# Fitting a minibinder to the helices of FliS

A helical protein surface poses a mixed chemical problem: nonpolar side chains favor burial, while the charged groups between them need water or a polar partner. Here that surface belongs to flagellar protein FliS from Paracoccaceae, and the binder is an 86-residue minibinder.

Target sequence: MNANAAISSYTEIQNQTRSDEDTGFNVVSTALNKLEKSLDLLQTSTNSLEREKAFQASLLTLYFLQKSLDFKSQGDLAISLFRLYEFCRIKVIENGINGSNDNHEIKKCHFFIKEILLAWELSRDK

Starting binder: NAEEELADLFSNDDDVETIQEFLNRNPEIFDRIPPGVKPFLPSLMKILKKRVEERIAELEEEGEDEEAQELKEDYEEMLEFLRFFQ

Predicted complex (target, then binder):
């Protein structure tokens, strides 16, 4: 009883701290997932309305991911990640809506975003 | 809370306008997410490099030399883009 009450109080404090970190991690994870799906649709869809929505979703999601970085507290690694997103943003702008016959540039971005997403999920375990 | 609601919006395939309006109404979310990102960045770049190198090696082992060369060139282009801005 008293030991269980003490354990419950300690667990609640740990869960609150973990929940705050997990919430930030989870928002970025869901944004990366949406970006991956949007880039997939952008390169694979034959429906022009679906491609327009995927184009807009890709750009909005890239904006969110770039704005979520804090260069003052995260240094050179945040700069590198920002530039990876910028590489993708430029490719989407140049090729996304009018590049239906040359999907390699979008396929390239999609590959790297998939790898970033997987690396992101694996980074939690560290 | 706002972060959980945003995660739901991203997950549920809500349209761009809905997400954009949410971000406009909740600008403080951008002050709260960067601390959550910070612990994961050092491992991210290391893991990304390792995964790309492993994929190239897998393609070479499978005899897919043209695909392996294409991936090498794509990765080099991305890395040069990063260096150009440094």
């Amino acid at each position: 009883m008293n030991a269980n009450a003490a354990i419950s109080s300690y667990t609640e404090i740990q869960n609150q701290t973990r929940s705050d970190e997990d919430t930030g991690f989870n928002v970025v994870s869901t944004a990366l997932n949406k970006l991956e799906k949007s880039l997939d649709l952008l390169q694979t869809s034959t429906n022009s309305l679906e491609r327009e929505k995927a184009f807009q979703a890709s750009l909005l999601t890239l904006y969110f991911l770039q704005k979520s970085l804090d260069f003052k507290s995260q240094g050179d690694l945040a700069i590198s990640l920002f530039r990876l997103y910028e590489f993708c943003r430029i490719k989407v702008i140049e090729n996304g809506i009018n590049g239906s016959n040359d999907n390699h540039e979008i396929k390239k971005c999609h590959f790297f975003i998939k790898e970033i997403l997987l690396a992101w999920e694996l980074s939690r375990d560290k | 809370n706002a972060e959980e609601e945003l995660a739901d919006l991203f997950s549920n395939d809500d349209d761009v306008e809905t997400i954009q309006e949410f971000l406009n109404r909740n600008p403080e979310i951008f002050d709260r997410i960067p601390p959550g990102v910070k612990p994961f960045l050092p491992s991210l770049m290391k893991i990304l490099k390792k995964r790309v190198e492993e994929r190239i090696a897998e393609l070479e082992e499978e005899g897919e030399d043209e695909e392996a060369q294409e991936l090498k060139e794509d990765y080099e282009e991305m890395l040069e883009f990063l260096r150009f801005f440094q």

Every structure and change in binding described here is computed, not measured. Each candidate is compared with the template, the best design so far, and its substitutions are discarded unless stated otherwise. Substitutions are always in the binder, and target residues are identified as such.

## The helical contact faces

Binder Phe81, in helix 4, lies against target Arg83, Glu86, Phe87 and Ile90. Does p.Phe81Asp leave binding intact? No, it impairs predicted binding. Aspartate retains only target Arg83, suggesting that a short, charged group cannot replace the ring's broad coverage.

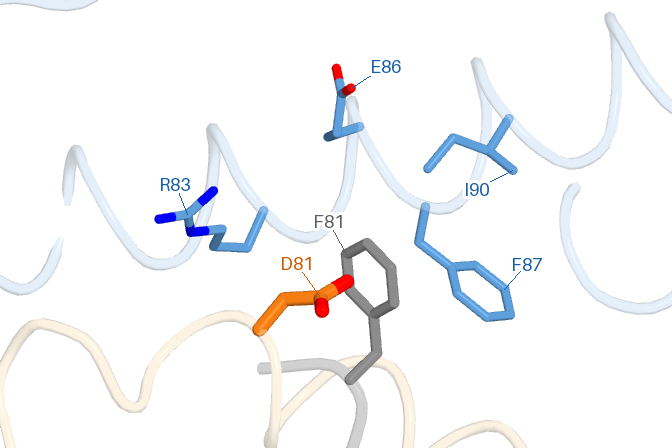
Binder p.Phe81Asp, with the old side chain gray, the new one orange, and target Arg83, Glu86, Phe87 and Ile90 blue. Only one of the repeated predictions is pictured each time, with dashes for its possible hydrogen bonds; some don't hold up in repeat predictions, and the text doesn't count them.

Binder Ala7 touches target Val27, binder Ile33 meets target Phe64, and the binder's loop residue Phe85 has no steady partner. Do p.Ala7Lys, p.Ile33Arg and p.Phe85His improve affinity? No, predicted affinity drops sharply. Lysine moves to target Asn26 and Thr30, arginine to target Ser68, Leu69 and Asp70, and histidine reaches target Arg83. Trading nonpolar contacts for charges may be costly, but the effects cannot be separated.

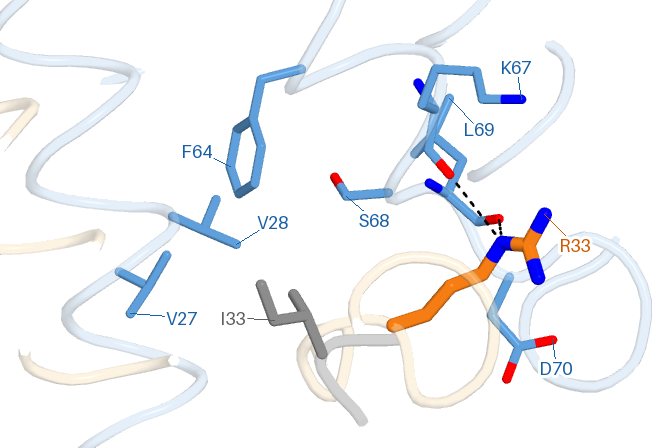
Binder p.Ile33Arg with target Phe64, Ser68, Leu69 and Asp70.

Binder Phe10, in helix 1, nestles among target Thr30, Ala31, Lys34 and Phe64. Would p.Phe10His compromise the binder's hold? Yes, severely, according to the prediction. The candidate cannot be placed reliably, so contacts offer no explanation; histidine may be too polar here.

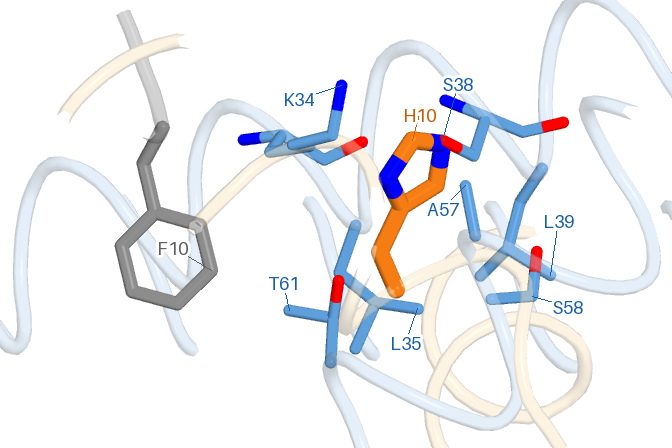
Binder p.Phe10His, laid onto the template's pose, with target Lys34, Leu35, Ala57 and Thr61.

Binder Leu44, in helix 3, rests on target Ala119 and Trp120. Does p.Leu44Ala weaken or strengthen the grip? It weakens the modelled grip. Alanine only grazes target Ile116 and is probably too small to fill the space.

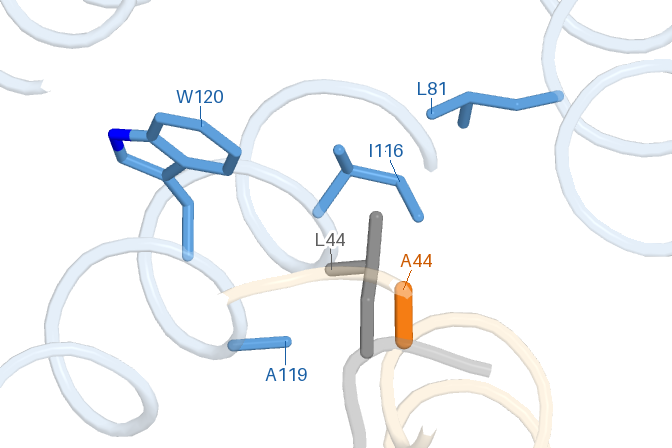
Binder p.Leu44Ala with target Leu81, Ile116, Ala119 and Trp120.

The methyl group of binder Ala7, in helix 1, meets target Val27. Does p.Ala7Gly leave binding better or worse than the template's? Worse, as computed. Glycine merely brushes target Val27 and Thr30, and its flexibility may also destabilize the helix.

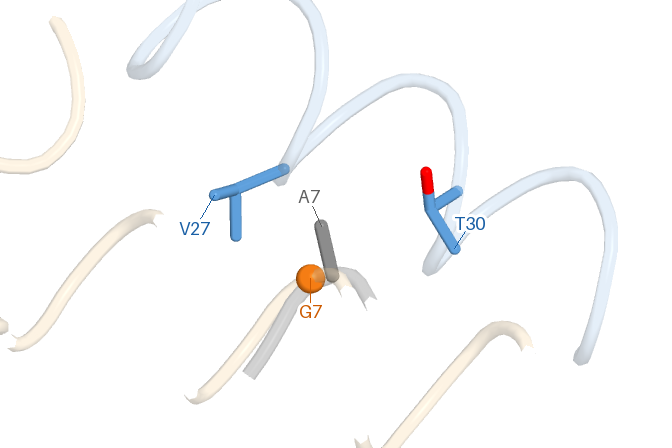
Binder p.Ala7Gly with target Val27 and Thr30.

Binder Glu3 contacts target Thr23 and Val27; in the binder's loops, Asp13 grazes target Lys34 and Phe85 lacks a steady partner. Will the target be bound less tightly after p.Glu3Asp, p.Asp13Ser and p.Phe85Leu? Yes, much less tightly in the prediction. The shorter aspartate loses target Val27, although position 13 gains a backbone hydrogen bond with target Lys34 and leucine reaches target Arg83 and Glu86. These mixed changes do not readily explain so large a drop.

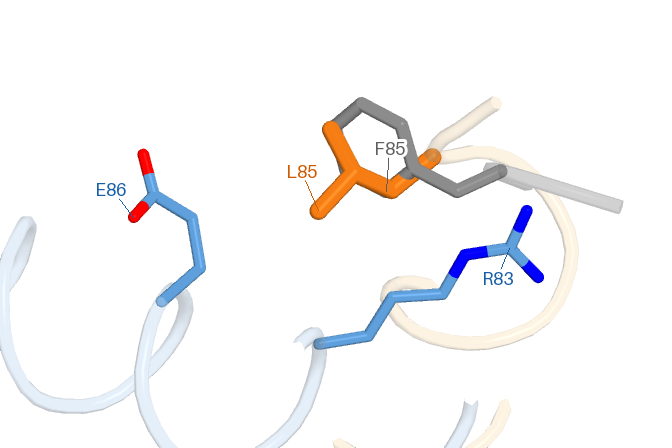
Binder p.Phe85Leu with target Arg83 and Glu86.

## Binder helix 3 and its neighbors

Binder Phe40 contacts target Phe25, Trp120, Ser123 and Arg124; binder Ile47 meets target Ala119 and Leu122; binder Val52 meets target Phe111. Do p.Phe40Glu, p.Ile47Gly and p.Val52Phe leave binding intact? No, predicted binding suffers. None of the new residues keeps a steady target contact, so lost packing along helix 3 is a likely shared cause.

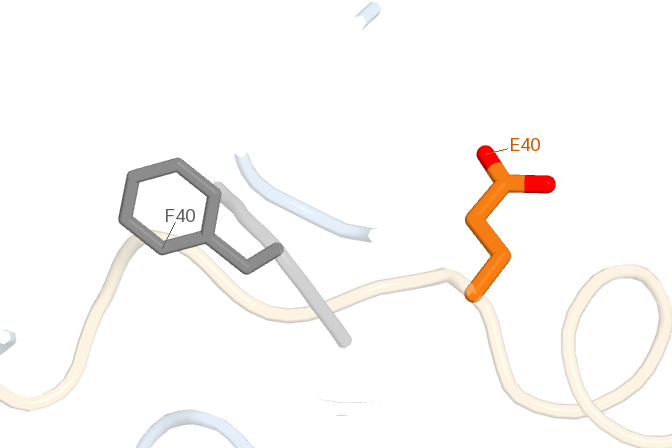
Binder p.Phe40Glu, with the template laid onto the new pose and no target residue near enough to draw.

Binder Leu6 touches target Val27 and Phe64, binder Phe40 covers the patch around target Trp120, and binder Arg51 forms a salt bridge with target Glu115. Do p.Leu6Phe, p.Phe40Glu and p.Arg51Gln improve affinity? No, computed affinity falls steeply. Position 6 keeps its partners, glutamate disengages, and glutamine replaces the salt bridge with hydrogen bonds. Losing both aromatic packing and a charge pair may account for the fall.

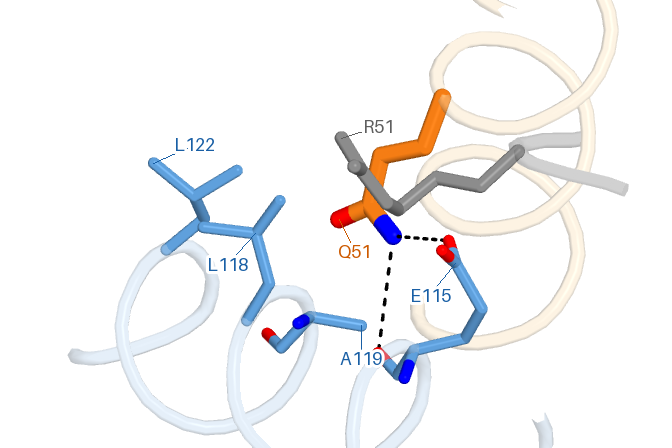
Binder p.Arg51Gln with target Glu115, Leu118, Ala119 and Leu122.

Binder Leu41 meets target Gln74 and Leu77, binder Leu48 meets target Glu115 and Ile116, and binder Tyr75 meets target Phe112. Would p.Leu41Phe, p.Leu48Ala and p.Tyr75Arg compromise the hold? Unlikely; the predicted hold stays about the same. Phenylalanine keeps target Leu77, while alanine and arginine make only glancing contacts. New packing elsewhere, including binder Leu44 against target Ile116, may compensate.

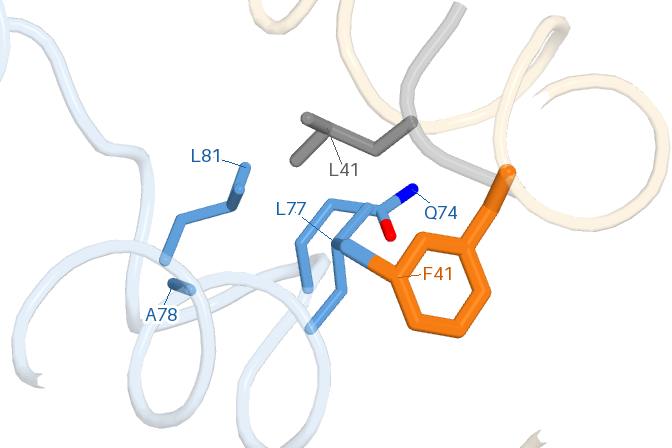
Binder p.Leu41Phe with target Gln74, Leu77, Ala78 and Leu81.

Binder Ile33, early in helix 3, leans on target Phe64. Does p.Ile33Val weaken or strengthen the grip? It is predicted to weaken it. Valine touches target Val27 instead, suggesting that isoleucine's extra nonpolar reach is useful.

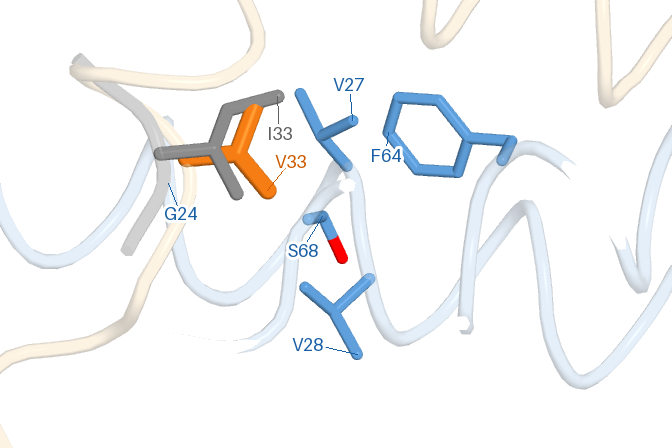
Binder p.Ile33Val with target Gly24, Val27 and Phe64.

Binder Arg51 pairs with target Glu115 and lies against target Leu118. Is binding better or worse with p.Arg51Glu? Predicted binding is worse. Glutamate contacts target Leu122 instead and the salt bridge disappears, so this acidic spot probably prefers a positive partner.

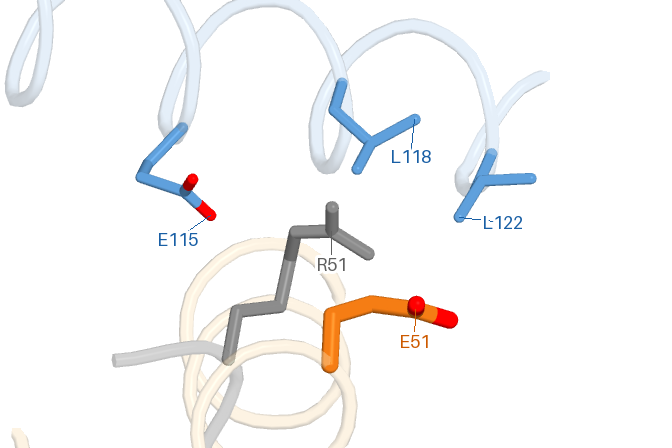
Binder p.Arg51Glu with target Glu115, Leu118 and Leu122.

## Around target Phe64 and Trp120

The ring of binder Phe10 spans target Thr30, Ala31, Lys34 and Phe64. Will the target be bound less tightly after p.Phe10Leu? Yes, far less tightly, as modelled. Leucine keeps these partners except target Phe64. Together with the histidine result, this suggests that the site needs both the size and the nonpolar character of phenylalanine.

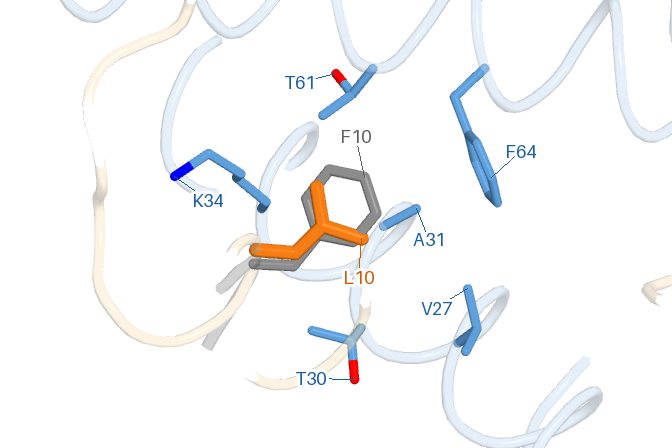
Binder p.Phe10Leu with target Thr30, Ala31, Lys34 and Phe64.

Binder Ser43, in helix 3, only skims target Ser123. Does p.Ser43Arg leave binding intact? Yes, and it greatly improves predicted binding, so this candidate becomes the template. Arginine lies along target Ser123 and Lys126 and hydrogen-bonds to the former's backbone. Its length probably lets it reach an available carbonyl at the end of the target's last helix.

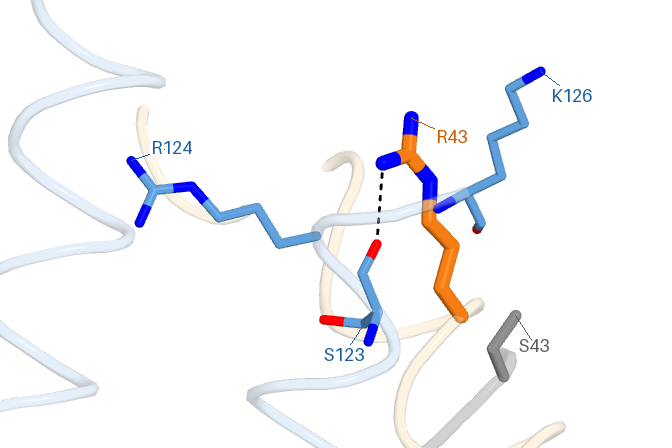
Binder p.Ser43Arg with target Ser123, Arg124 and Lys126.

In this template, binder Phe10 sits by target Ala31 and Phe64, binder Pro34 by target Ser68 and Asp70, and binder Phe40 by target Phe25 and Trp120. Do p.Phe10Asp, p.Pro34Phe and p.Phe40Ser improve affinity? No, predicted affinity drops sharply. No reliable arrangement emerges, so contacts cannot explain the result, though losing binder Phe10 fits the earlier pattern.

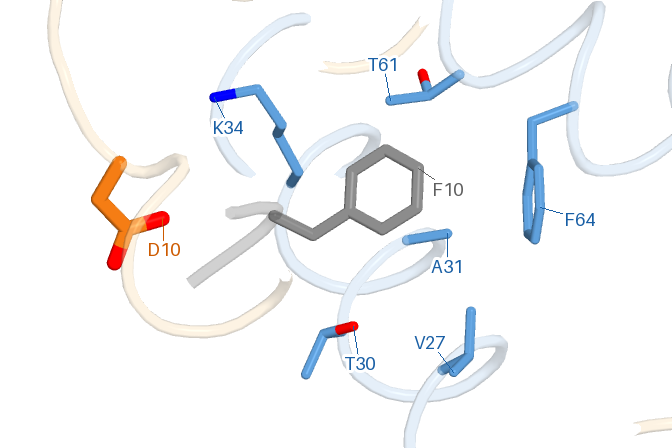
Binder p.Phe10Asp, laid onto the template's pose, with target Thr30, Ala31, Lys34 and Phe64.

Binder Pro34 touches target Ser68 and Asp70, binder Lys38 has a backbone hydrogen bond with target Gln74, and binder Leu44 meets target Ile116, Ala119 and Trp120. Would p.Pro34Ala, p.Lys38Arg and p.Leu44Met compromise the hold? Unlikely; the hold is expected to tighten, and all three join the template. Alanine has no steady partner, arginine adds a salt bridge with target Asp70, and methionine keeps leucine's contacts. The new charge pair plausibly helps, but no candidate isolates it.

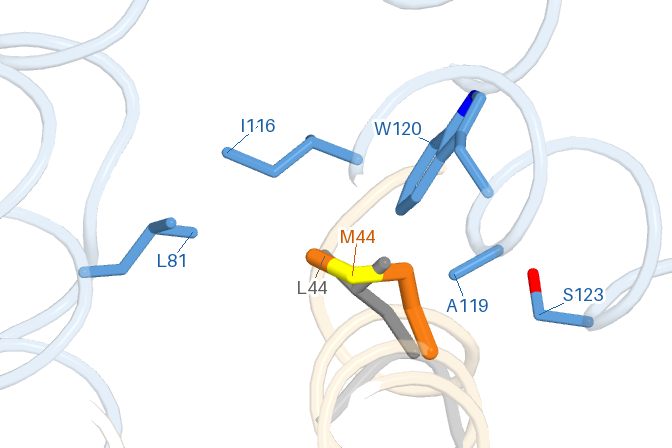
Binder p.Leu44Met with target Ile116, Ala119 and Trp120.

## Across the binder's four helices

Binder Gly36 shares a backbone hydrogen bond with target Phe25, binder Pro42 touches target Leu77, and binder Asp74 touches target Phe111. Do p.Gly36Asn, p.Pro42Thr and p.Asp74Trp weaken or strengthen the grip? They weaken the computed grip. Asparagine meets target Asp20, threonine hydrogen-bonds to target Gln74, and tryptophan spreads over target His104, Lys107, Lys108 and Phe111. Replacing glycine and proline may disturb the backbone's fit more than the added contacts repay.

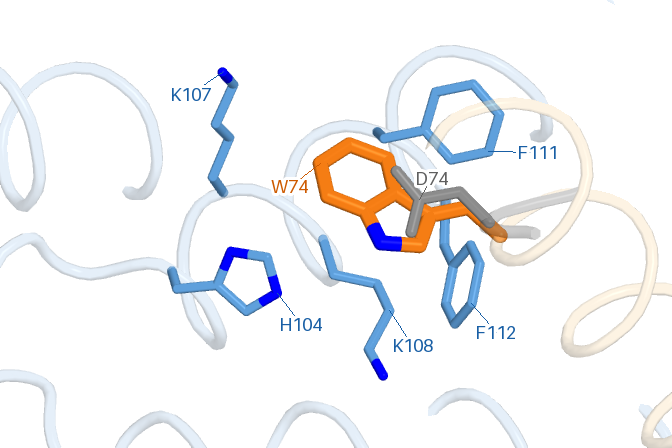
Binder p.Asp74Trp with target His104, Lys107, Lys108 and Phe111.

Binder Leu23, in helix 2, rests against target Phe64. Is binding better or worse with p.Leu23Pro? Far worse, by prediction. Proline makes no lasting target contact and, lacking a backbone amide hydrogen, probably distorts the helix.

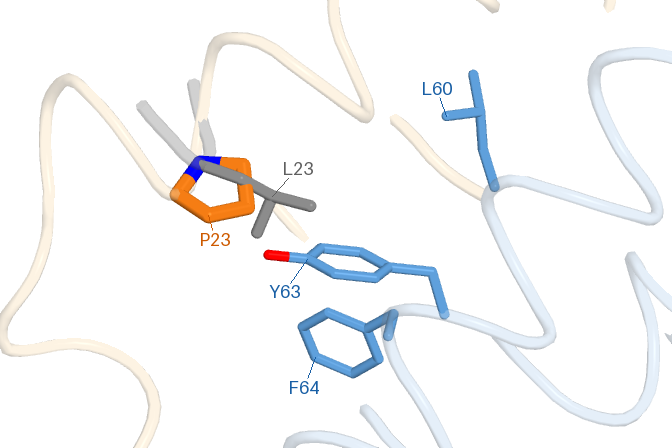
Binder p.Leu23Pro with target Leu60, Tyr63 and Phe64.

Binder Leu6 and Ile33 both contact target Val27 and Phe64, while binder Pro39 grazes target Glu21. Will the target be bound less tightly after p.Leu6Asn, p.Ile33Arg and p.Pro39Val? Yes, looser binding is predicted. Asparagine disengages, arginine only brushes target Asp70, and valine still grazes target Glu21. Binder Phe10 also loses target Ala31 and Phe64, suggesting that the polar replacements unsettle the nonpolar cluster.

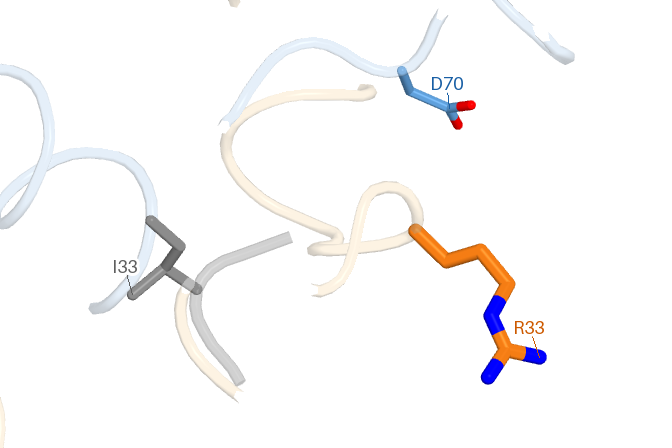
Binder p.Ile33Arg with target Asp70, the template laid onto the new pose.

Binder Val16, in helix 2, touches target Gln56, Ala57 and Leu60. Does p.Val16Ala leave binding intact? Yes, predicted binding is essentially untouched, and the template keeps valine. Alanine still reaches target Gln56 and Leu60, which may be enough here.

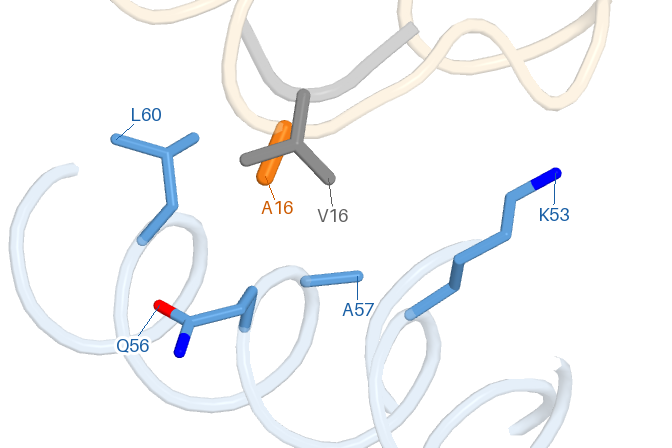
Binder p.Val16Ala with target Lys53, Gln56, Ala57 and Leu60.

## The whole interface

The best design carries p.Pro34Ala, p.Lys38Arg, p.Ser43Arg and p.Leu44Met. It is predicted to bind far better than the starting binder, with a confidently modelled interface.

Final binder: NAEEELADLFSNDDDVETIQEFLNRNPEIFDRIAPGVRPFLPRMMKILKKRVEERIAELEEEGEDEEAQELKEDYEEMLEFLRFFQ

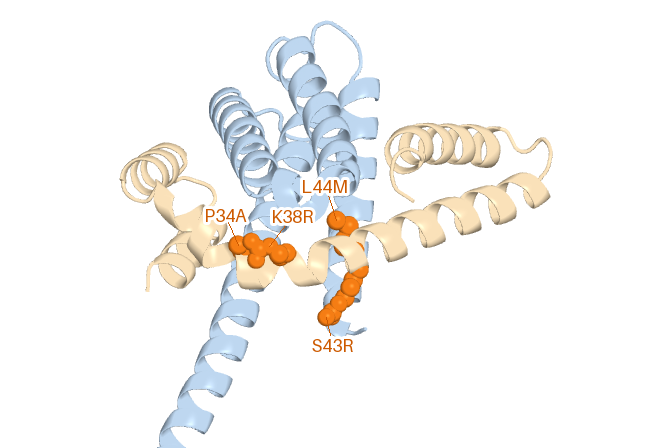
The final complex, with the target pale blue, the binder pale orange and side chains that differ from the start as orange spheres.

The predictions favor a nonpolar cluster around target Val27 and Phe64. Binder position 10 needs phenylalanine among the residues tried, with isoleucine preferred at 33 and alanine at 7; binder Leu6 and Leu23 complete the cluster. Near target Trp120, they favor a long nonpolar side chain, leucine or methionine, at binder position 44, and probably a ring at 40, although that position changes only in combinations. Binder Phe81 covers a further patch around target Phe87.

Around these patches, the predictions favor well-placed arginines: binder Arg43 reaching the backbone of target Ser123, binder Arg51 pairing with target Glu115, and, less certainly, binder Arg38 pairing with target Asp70. Binder position 16 tolerates alanine. The predictions disfavor putting charges into the nonpolar patches, shortening the side chains at binder positions 10, 33 or 44, placing an acid opposite target Glu115, and introducing glycine or proline at the helical contacts tested.